The target is the methylated-DNA-[protein]-cysteine S-methyltransferase DNA binding domain-containing protein from Devosia.

Target sequence: MRYAGAMTDDSAIKNRPHRVNGVMVDQAMLLPSAEAVARQIEAVPLGETRSLAELRDNLARQYGAEATCPVTTQRMIKLVAARSVADHQAGRKALPFWRVVDPDRPNTARLPGGREFVVARRSEEKAD

Starting minibinder sequence: QNYEWTPELQELFLDNSEEFEQWLAKNPEYELLVDEDGDEHDYAKAFTEFLKAKKKKQKKKKQ

Co-folded model of the target and the binder:
């Protein structure tokens, strides 16, 4: 079942210069949409986790890019997290972004819901 | 202080990301800042400092 708040995949591929064996070539970099990130999050099974590096690698493979922009990915995580926290508080099905962020990293505290939300949701899944 | 990830900064990042990565390897406080999948605030801080360092180096070469 797809995340209901994302209708359009606005992901873009941009070329960046990259040096291979002394030769400058273009490297395709994915700028993922919120929908693309949300779908990768939905693919993480209950009780499992994925690092953001793995999520970015999966996105790059999915879109035929060589890399996924880490800043765009983090911005999209914040967007989907805000909706997920709101859905959870309303008693609705919430996108499980807590499976792709590390509660021990300092920047997780800047996400909607903060570190405590991530820890709580992860703990509930381990009790299952 | 003014660490905002603007569309202009995003375009410069795409054009300079390899050089930025090389600069991070030589600047461990900024490497650590983004190494933990830093957010846009972390990247704005690190990348802005990279751009300042790049501009200073280019001024020296102009003589």
């Amino acid at each position: 079942m797809r995340y209901a708040g994302a209708m359009t995949d606005d992901s873009a591929i941009k070329n960046r210069p990259h040096r291979v064996n002394g030769v400058m070539v273009d490297q395709a970099m994915l700028l993922p949409s919120a929908e693309a990130v949300a779908r990768q999050i939905e693919a993480v099974p209950l009780g499992e986790t994925r690092s953001l590096a793995e999520l970015r690698d999966n996105l790059a493979r999915q879109y035929g890019a060589e890399a996924t922009c880490p800043v765009t990915t983090q911005r999209m995580i914040k967007l989907v997290a805000a909706r997920s926290v709101a859905d959870h508080q309303a008693g609705r099905k919430a996108l499980p972004f807590w499976r792709v962020v590390d509660p021990d990293r300092p920047n997780t505290a800047r996400l909607p819901g903060g570190r405590e939300f991530v820890v709580a949701r992860r703990s509930e899944e381990k009790a299952d | 202080q003014n660490y905002e990830w603007t569309p202009e900064l995003q375009e410069l990042f795409l054009d300079n990301s390899e050089e930025f990565e090389q600069w991070l390897a030589k600047n461990p406080e900024y490497e650590l800042l983004v190494d933990e999948d830093g957010d846009e605030h972390d990247y704005a801080k690190a990348f802005t400092e990279f751009l300042k360092a790049k501009k200073k180096k280019q001024k020296k070469k102009k003589q």

All structures and binding effects described here were computed, and none was tested experimentally.

## Variant 1

In the starting binder, the first lead, glutamate 18 went to glutamine and aspartate 39 to asparagine. Glu18 had touched target His18 and Arg19, while Asp39 had formed salt bridges with target Lys78 and Arg110. Predicted affinity turned out far lower. No reliable pose emerged; lost charge attraction was a possible cause.

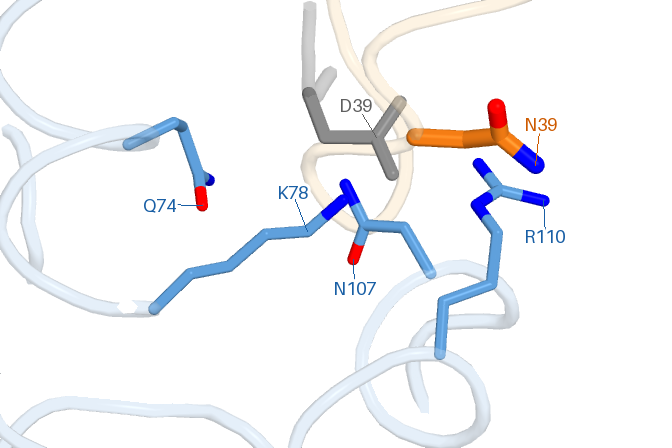
Aspartate 39 (gray) to asparagine (orange), overlaid on the earlier pose, with target Lys78 and Arg110 (blue). Throughout, dashed lines are the polar contacts of just the one model drawn; the description keeps to bonds found in a majority of the models.

## Variant 2

Mutating aspartate 39 to glutamine alone removed the charge facing target Lys78 and Arg110. The predicted advantage went to the current lead, by far. Placement was uncertain, but the site probably needed aspartate's charge, its shorter reach, or both.

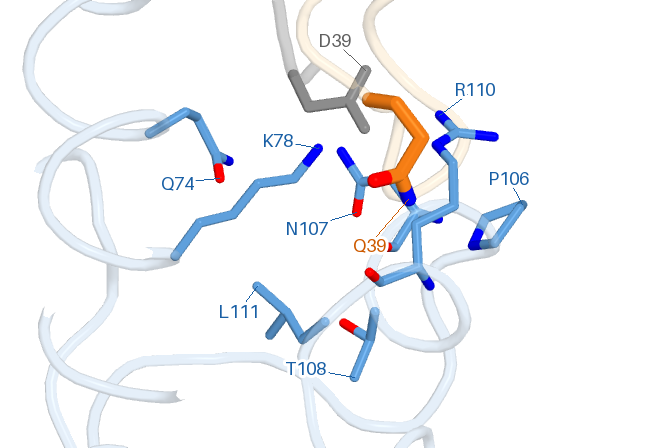
Aspartate 39 to glutamine, overlaid near target Lys78 and Arg110.

## Variant 3

Glutamate 36 went to tyrosine and aspartate 37 to leucine, replacing acids paired with target Arg105 and Arg56, respectively. Together they were predicted to reduce affinity sharply. No dependable pose resulted; bulky, uncharged residues may have suited these arginines poorly.

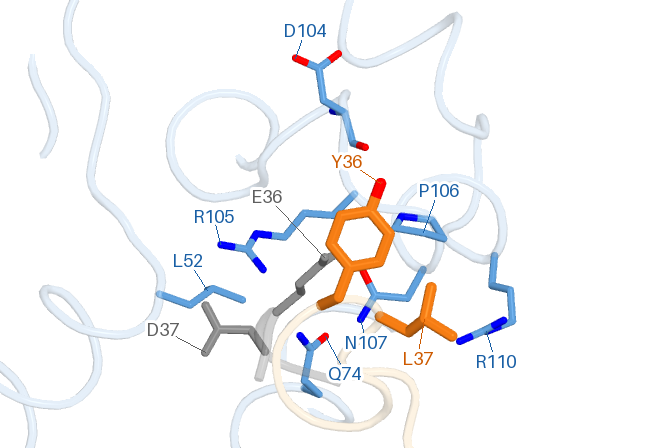
Glutamate 36 to tyrosine and aspartate 37 to leucine, overlaid near target Leu52 and Arg105.

## Variant 4

Aspartate 35, without a steady partner, went to asparagine, and aspartate 42, paired with target Arg110, to serine. According to the prediction, this variant bound far worse than the current lead. Its pose was unresolved, and either lost charge could have mattered.

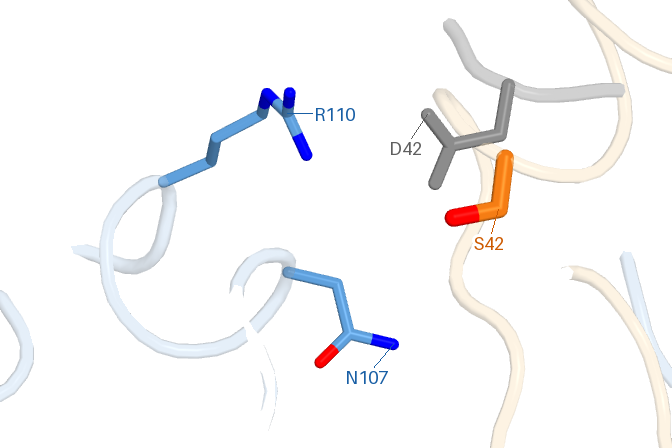
Aspartate 42 to serine, with target Asn107 and Arg110.

## Variant 5

Leucine 14 went to threonine, and aspartate 35 and glutamate 36 both to glutamine. Leu14 had rested against target Lys14, and Glu36 against target Arg105. Owing to these mutations, the modeled complex weakened greatly. Without a trustworthy pose, contacts could not explain why.

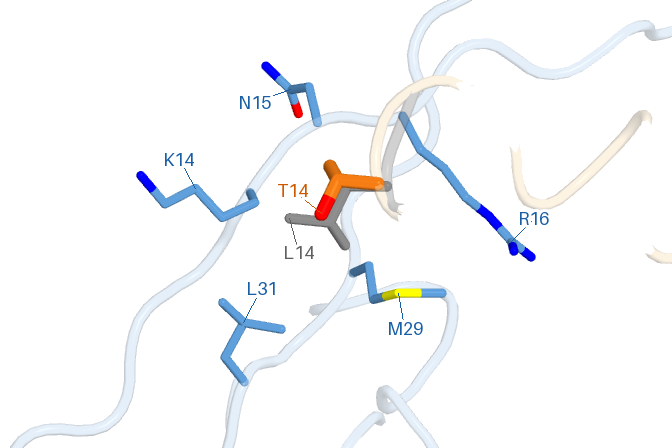
Leucine 14 to threonine, overlaid near target Lys14 and Met29.

## Variant 6

Leucine 14, beside target Lys14, went to phenylalanine, and glutamate 40, paired with target Arg75, to lysine. What this produced was much weaker predicted binding. No clear pose formed; repulsion between the new lysine and that arginine was plausible but not isolated.

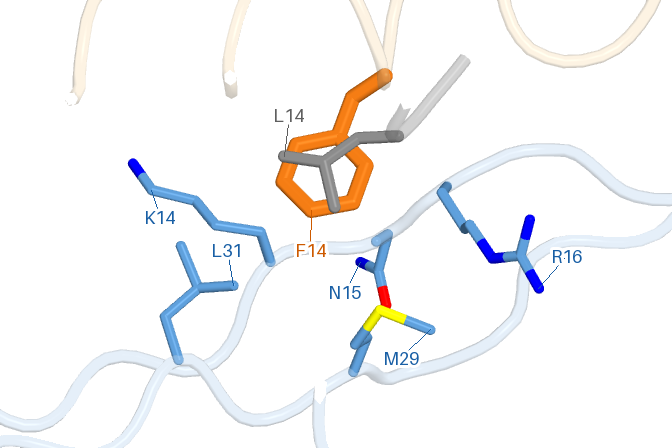
Leucine 14 to phenylalanine, with target Lys14 and Met29.

## Variant 7

Leucine 14 went to aspartate and aspartate 37 to glutamine. The former had touched target Lys14, the latter target Leu52, Arg56, Gln74 and Asn107. Computed affinity came out lower. Asp14 paired with target Lys14 and Arg16, and Gln37 added hydrogen bonds, but salt bridges from binder positions 36, 37 and 40 disappeared, perhaps outweighing the gains.

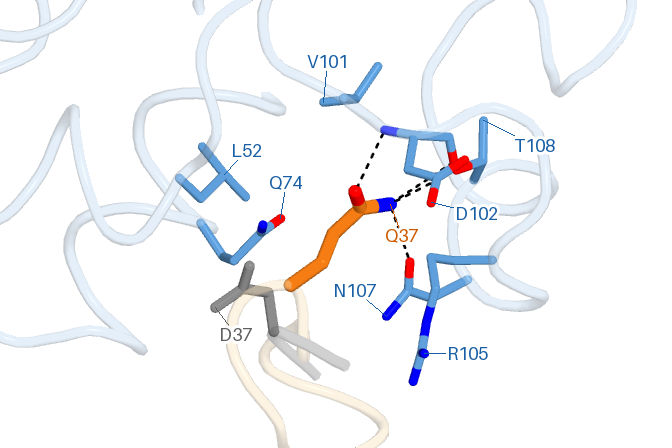
Aspartate 37 to glutamine, with target Asp102, Asn107 and Thr108.

## Variant 8

Glutamate 36, paired with target Arg105, went to glycine, and tyrosine 43, against target Pro70 and Val71, to tryptophan. In predicted binding, the advantage went to the variant, which became the current lead.

Trp43 kept the same partners, the Gly36 backbone hydrogen-bonded to target Gln74, and Asp35 took over the Arg105 salt bridge, although bridges to target Arg56 and Lys78 were lost. Glycine's flexibility may have let the loop resettle, but neither mutation was tested alone.

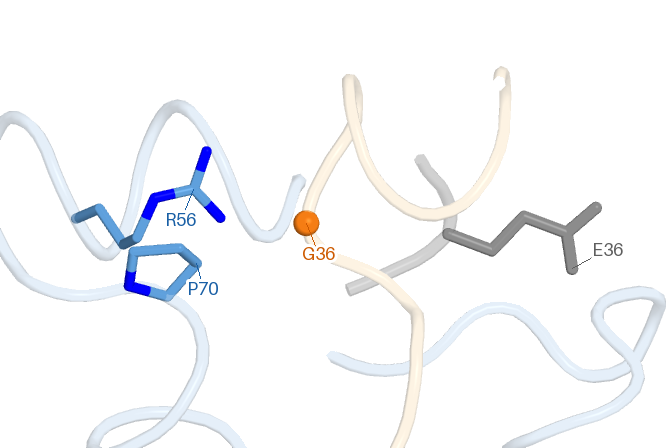
Glutamate 36 to glycine, overlaid on the new pose, with target Arg56 and Pro70.

## Variant 9

Serine 17, hydrogen-bonded to target Arg16, went to tyrosine. Compared with the current lead, this was predicted to reduce affinity. The ring lay against target Met29 and Ala67, but Glu18 lost its hydrogen bond to the target Arg19 backbone. In this background, fitting the ring may have disturbed neighboring contacts.

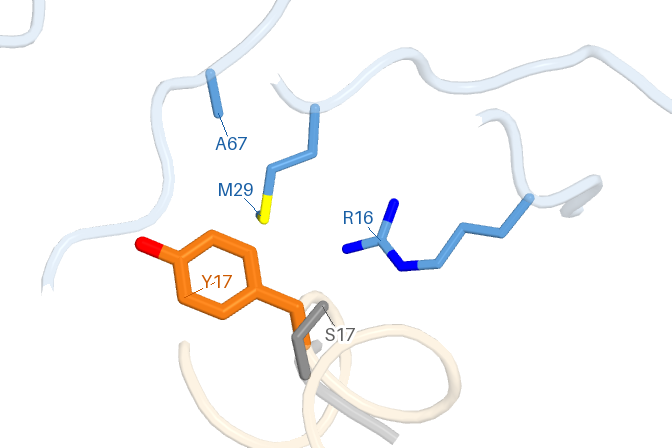
Serine 17 to tyrosine, with target Arg16, Met29 and Ala67.

## Variant 10

Phenylalanine 13 went to tyrosine, glutamate 21 to phenylalanine and aspartate 37 to glutamate. Their respective target partners had included Met29, Arg16 and Arg105. By the prediction, this variant bound far worse. It could not be placed reliably, leaving the cause open.

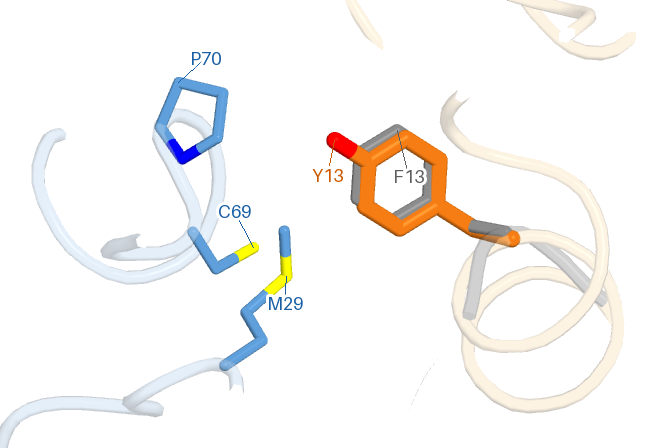
Phenylalanine 13 to tyrosine, overlaid near target Met29 and Cys69.

## Variant 11

Glutamate 18, which had touched target His18 and the Arg19 backbone, went to isoleucine. With this mutation the modeled complex strengthened, and the variant became the current lead.

Ile18 nestled against target His18, Val20 and Gln27, suggesting that this strand surface preferred a branched hydrophobic side chain. Along the same binder helix, Glu11 gained a salt bridge to target Arg16.

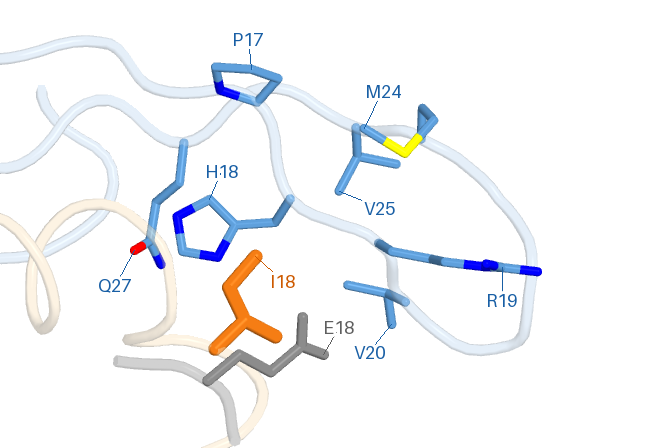
Glutamate 18 to isoleucine, with target His18, Val20 and Gln27.

## Variant 12

Isoleucine 18, on that strand surface, went to leucine; glycine 36, grazing target Leu52 and Arg56, to glutamine; and aspartate 39, paired with target Arg110, to asparagine. What followed was far weaker predicted binding. Leu18 retained only target His18, and the salt bridges from positions 35 and 39 vanished. Poorer packing and lost charge pairing may both have contributed.

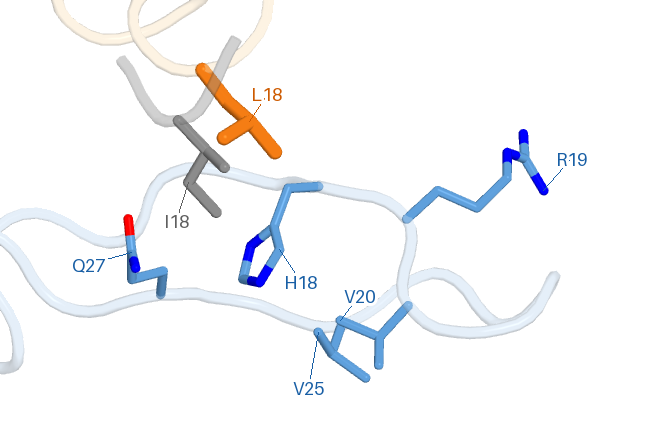
Isoleucine 18 to leucine, with target His18, Val20 and Gln27.

## Variant 13

Isoleucine 18, against target His18, Val20 and Gln27, went to asparagine, and glycine 36, near target Arg56, to proline. Predicted affinity turned out much lower. No reliable pose remained; a polar residue on the strands or a stiffened loop could have been responsible.

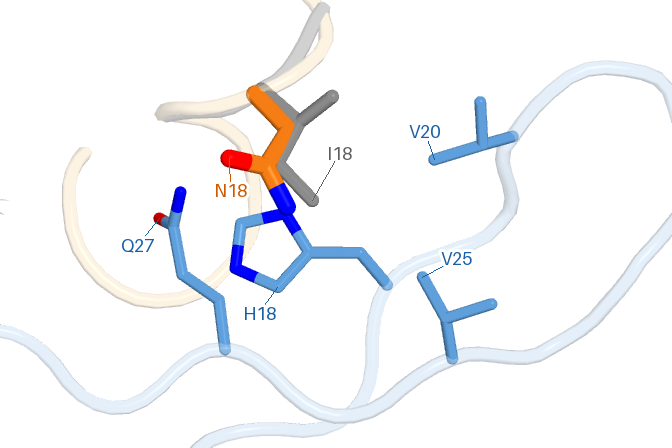
Isoleucine 18 to asparagine, overlaid near target His18 and Val20.

## Variant 14

Glutamate 11, paired with target Arg16, went to glutamine. The computed comparison heavily favored the current lead. Gln11 had no steady partner, and Leu14 lost contacts with target Arg16 and His18, although Glu21 picked up that arginine. Because glutamine nearly matches glutamate in shape, the charge probably helped position this helix.

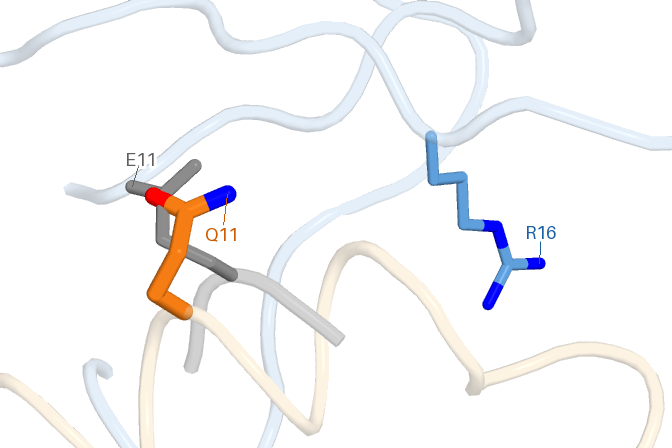
Glutamate 11 to glutamine, with target Arg16.

## Variant 15

Aspartate 35, now paired with target Arg105, went to asparagine. This was predicted to reduce affinity greatly. Asn35 only brushed the arginine, and Glu11 lost its own salt bridge, suggesting that an initially unpartnered loop residue had become an anchor.

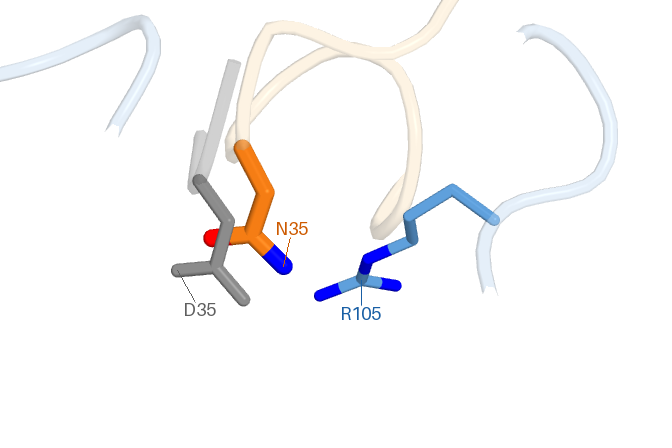
Aspartate 35 to asparagine, with target Arg105.

## Variant 16

Serine 17 went to lysine, isoleucine 18 to leucine and glutamate 40 to proline. Ser17 and Ile18 had contacted target Gln27, and Glu40 target Arg75. According to the prediction, the variant bound far worse. Its pose was uncertain; proline may have distorted the third helix, or lysine clashed with a basic surface.

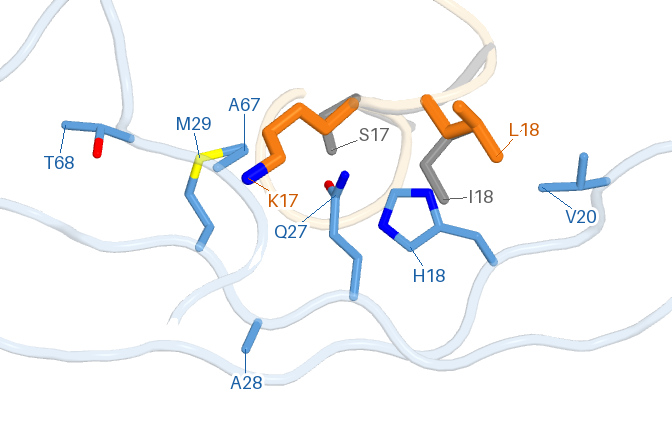
Serine 17 to lysine and isoleucine 18 to leucine, overlaid near target His18 and Gln27.

## Variant 17

Aspartate 37, against target Arg105, went to methionine, and glutamate 40, paired with target Arg75, to glycine. Owing to these mutations, the predicted complex weakened severely. No clear pose emerged, possibly because both arginines lost acidic neighbors.

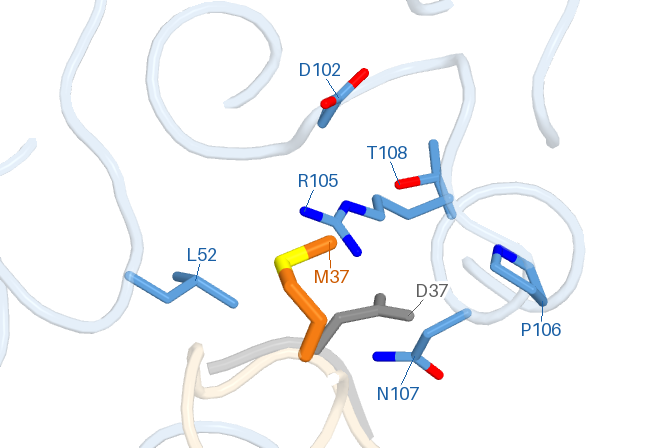
Aspartate 37 to methionine, overlaid near target Leu52 and Arg105.

## Variant 18

Serine 17 went to tyrosine, glutamine 22 to glutamate and tryptophan 43 back to tyrosine. On the target, Ser17 had hydrogen-bonded to Gln27, Gln22 had grazed Val20, and Trp43 had covered Pro70 and Val71. What these mutations produced was tighter predicted binding, and all were kept.

Tyr17 lay against target His18 and Met29, Glu22 had no steady partner, and Tyr43 preserved the existing packing. Tyr17 had hurt earlier, so neighboring Ile18 may have changed its fit, though either accompanying mutation could have supplied the gain.

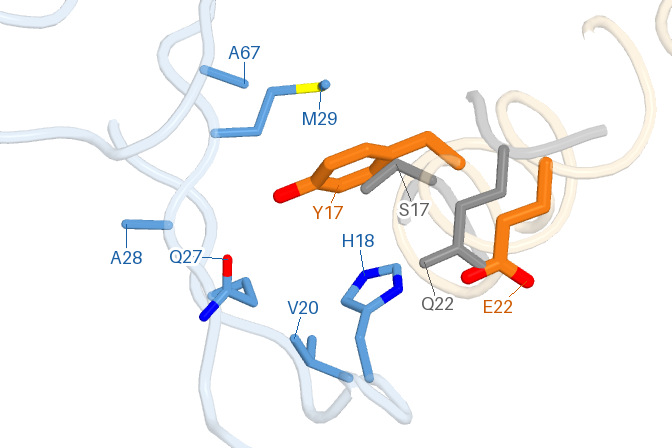
Serine 17 to tyrosine and glutamine 22 to glutamate, with target His18, Val20 and Met29.

## What the predictions favored

Variant 18 was the best overall, with far better predicted binding than the start. It carried Tyr17, Ile18, Glu22 and Gly36.

Final sequence: QNYEWTPELQELFLDNYIEFEEWLAKNPEYELLVDGDGDEHDYAKAFTEFLKAKKKKQKKKKQ

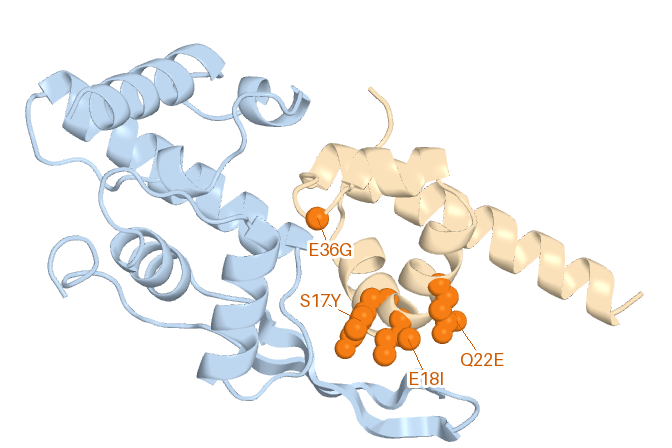
The final complex, with the target pale blue, the binder pale orange and side chains differing from the start as orange spheres.

The predictions favored binder acids facing the target's basic residues: Glu11 at Arg16, Asp35 and Asp37 at Arg105, Asp39 at Lys78 and Arg110, Glu40 at Arg75, and Asp42 at Arg110. Single mutations supported this most directly at positions 11, 35 and 39.

They also favored hydrophobic packing from binder Phe13, Leu14 and Ile18 against the target's strands, an aromatic residue at 43 over target Pro70 and Val71, and probably a flexible glycine at 36. Tyr17 appeared to depend on context. The clearest thing to avoid was replacing an anchoring acid with a neutral amide. Leucine or asparagine at 18, proline at 36 or 40, and lysine at 17 or 40 also fared badly, though each was tried only alongside other mutations.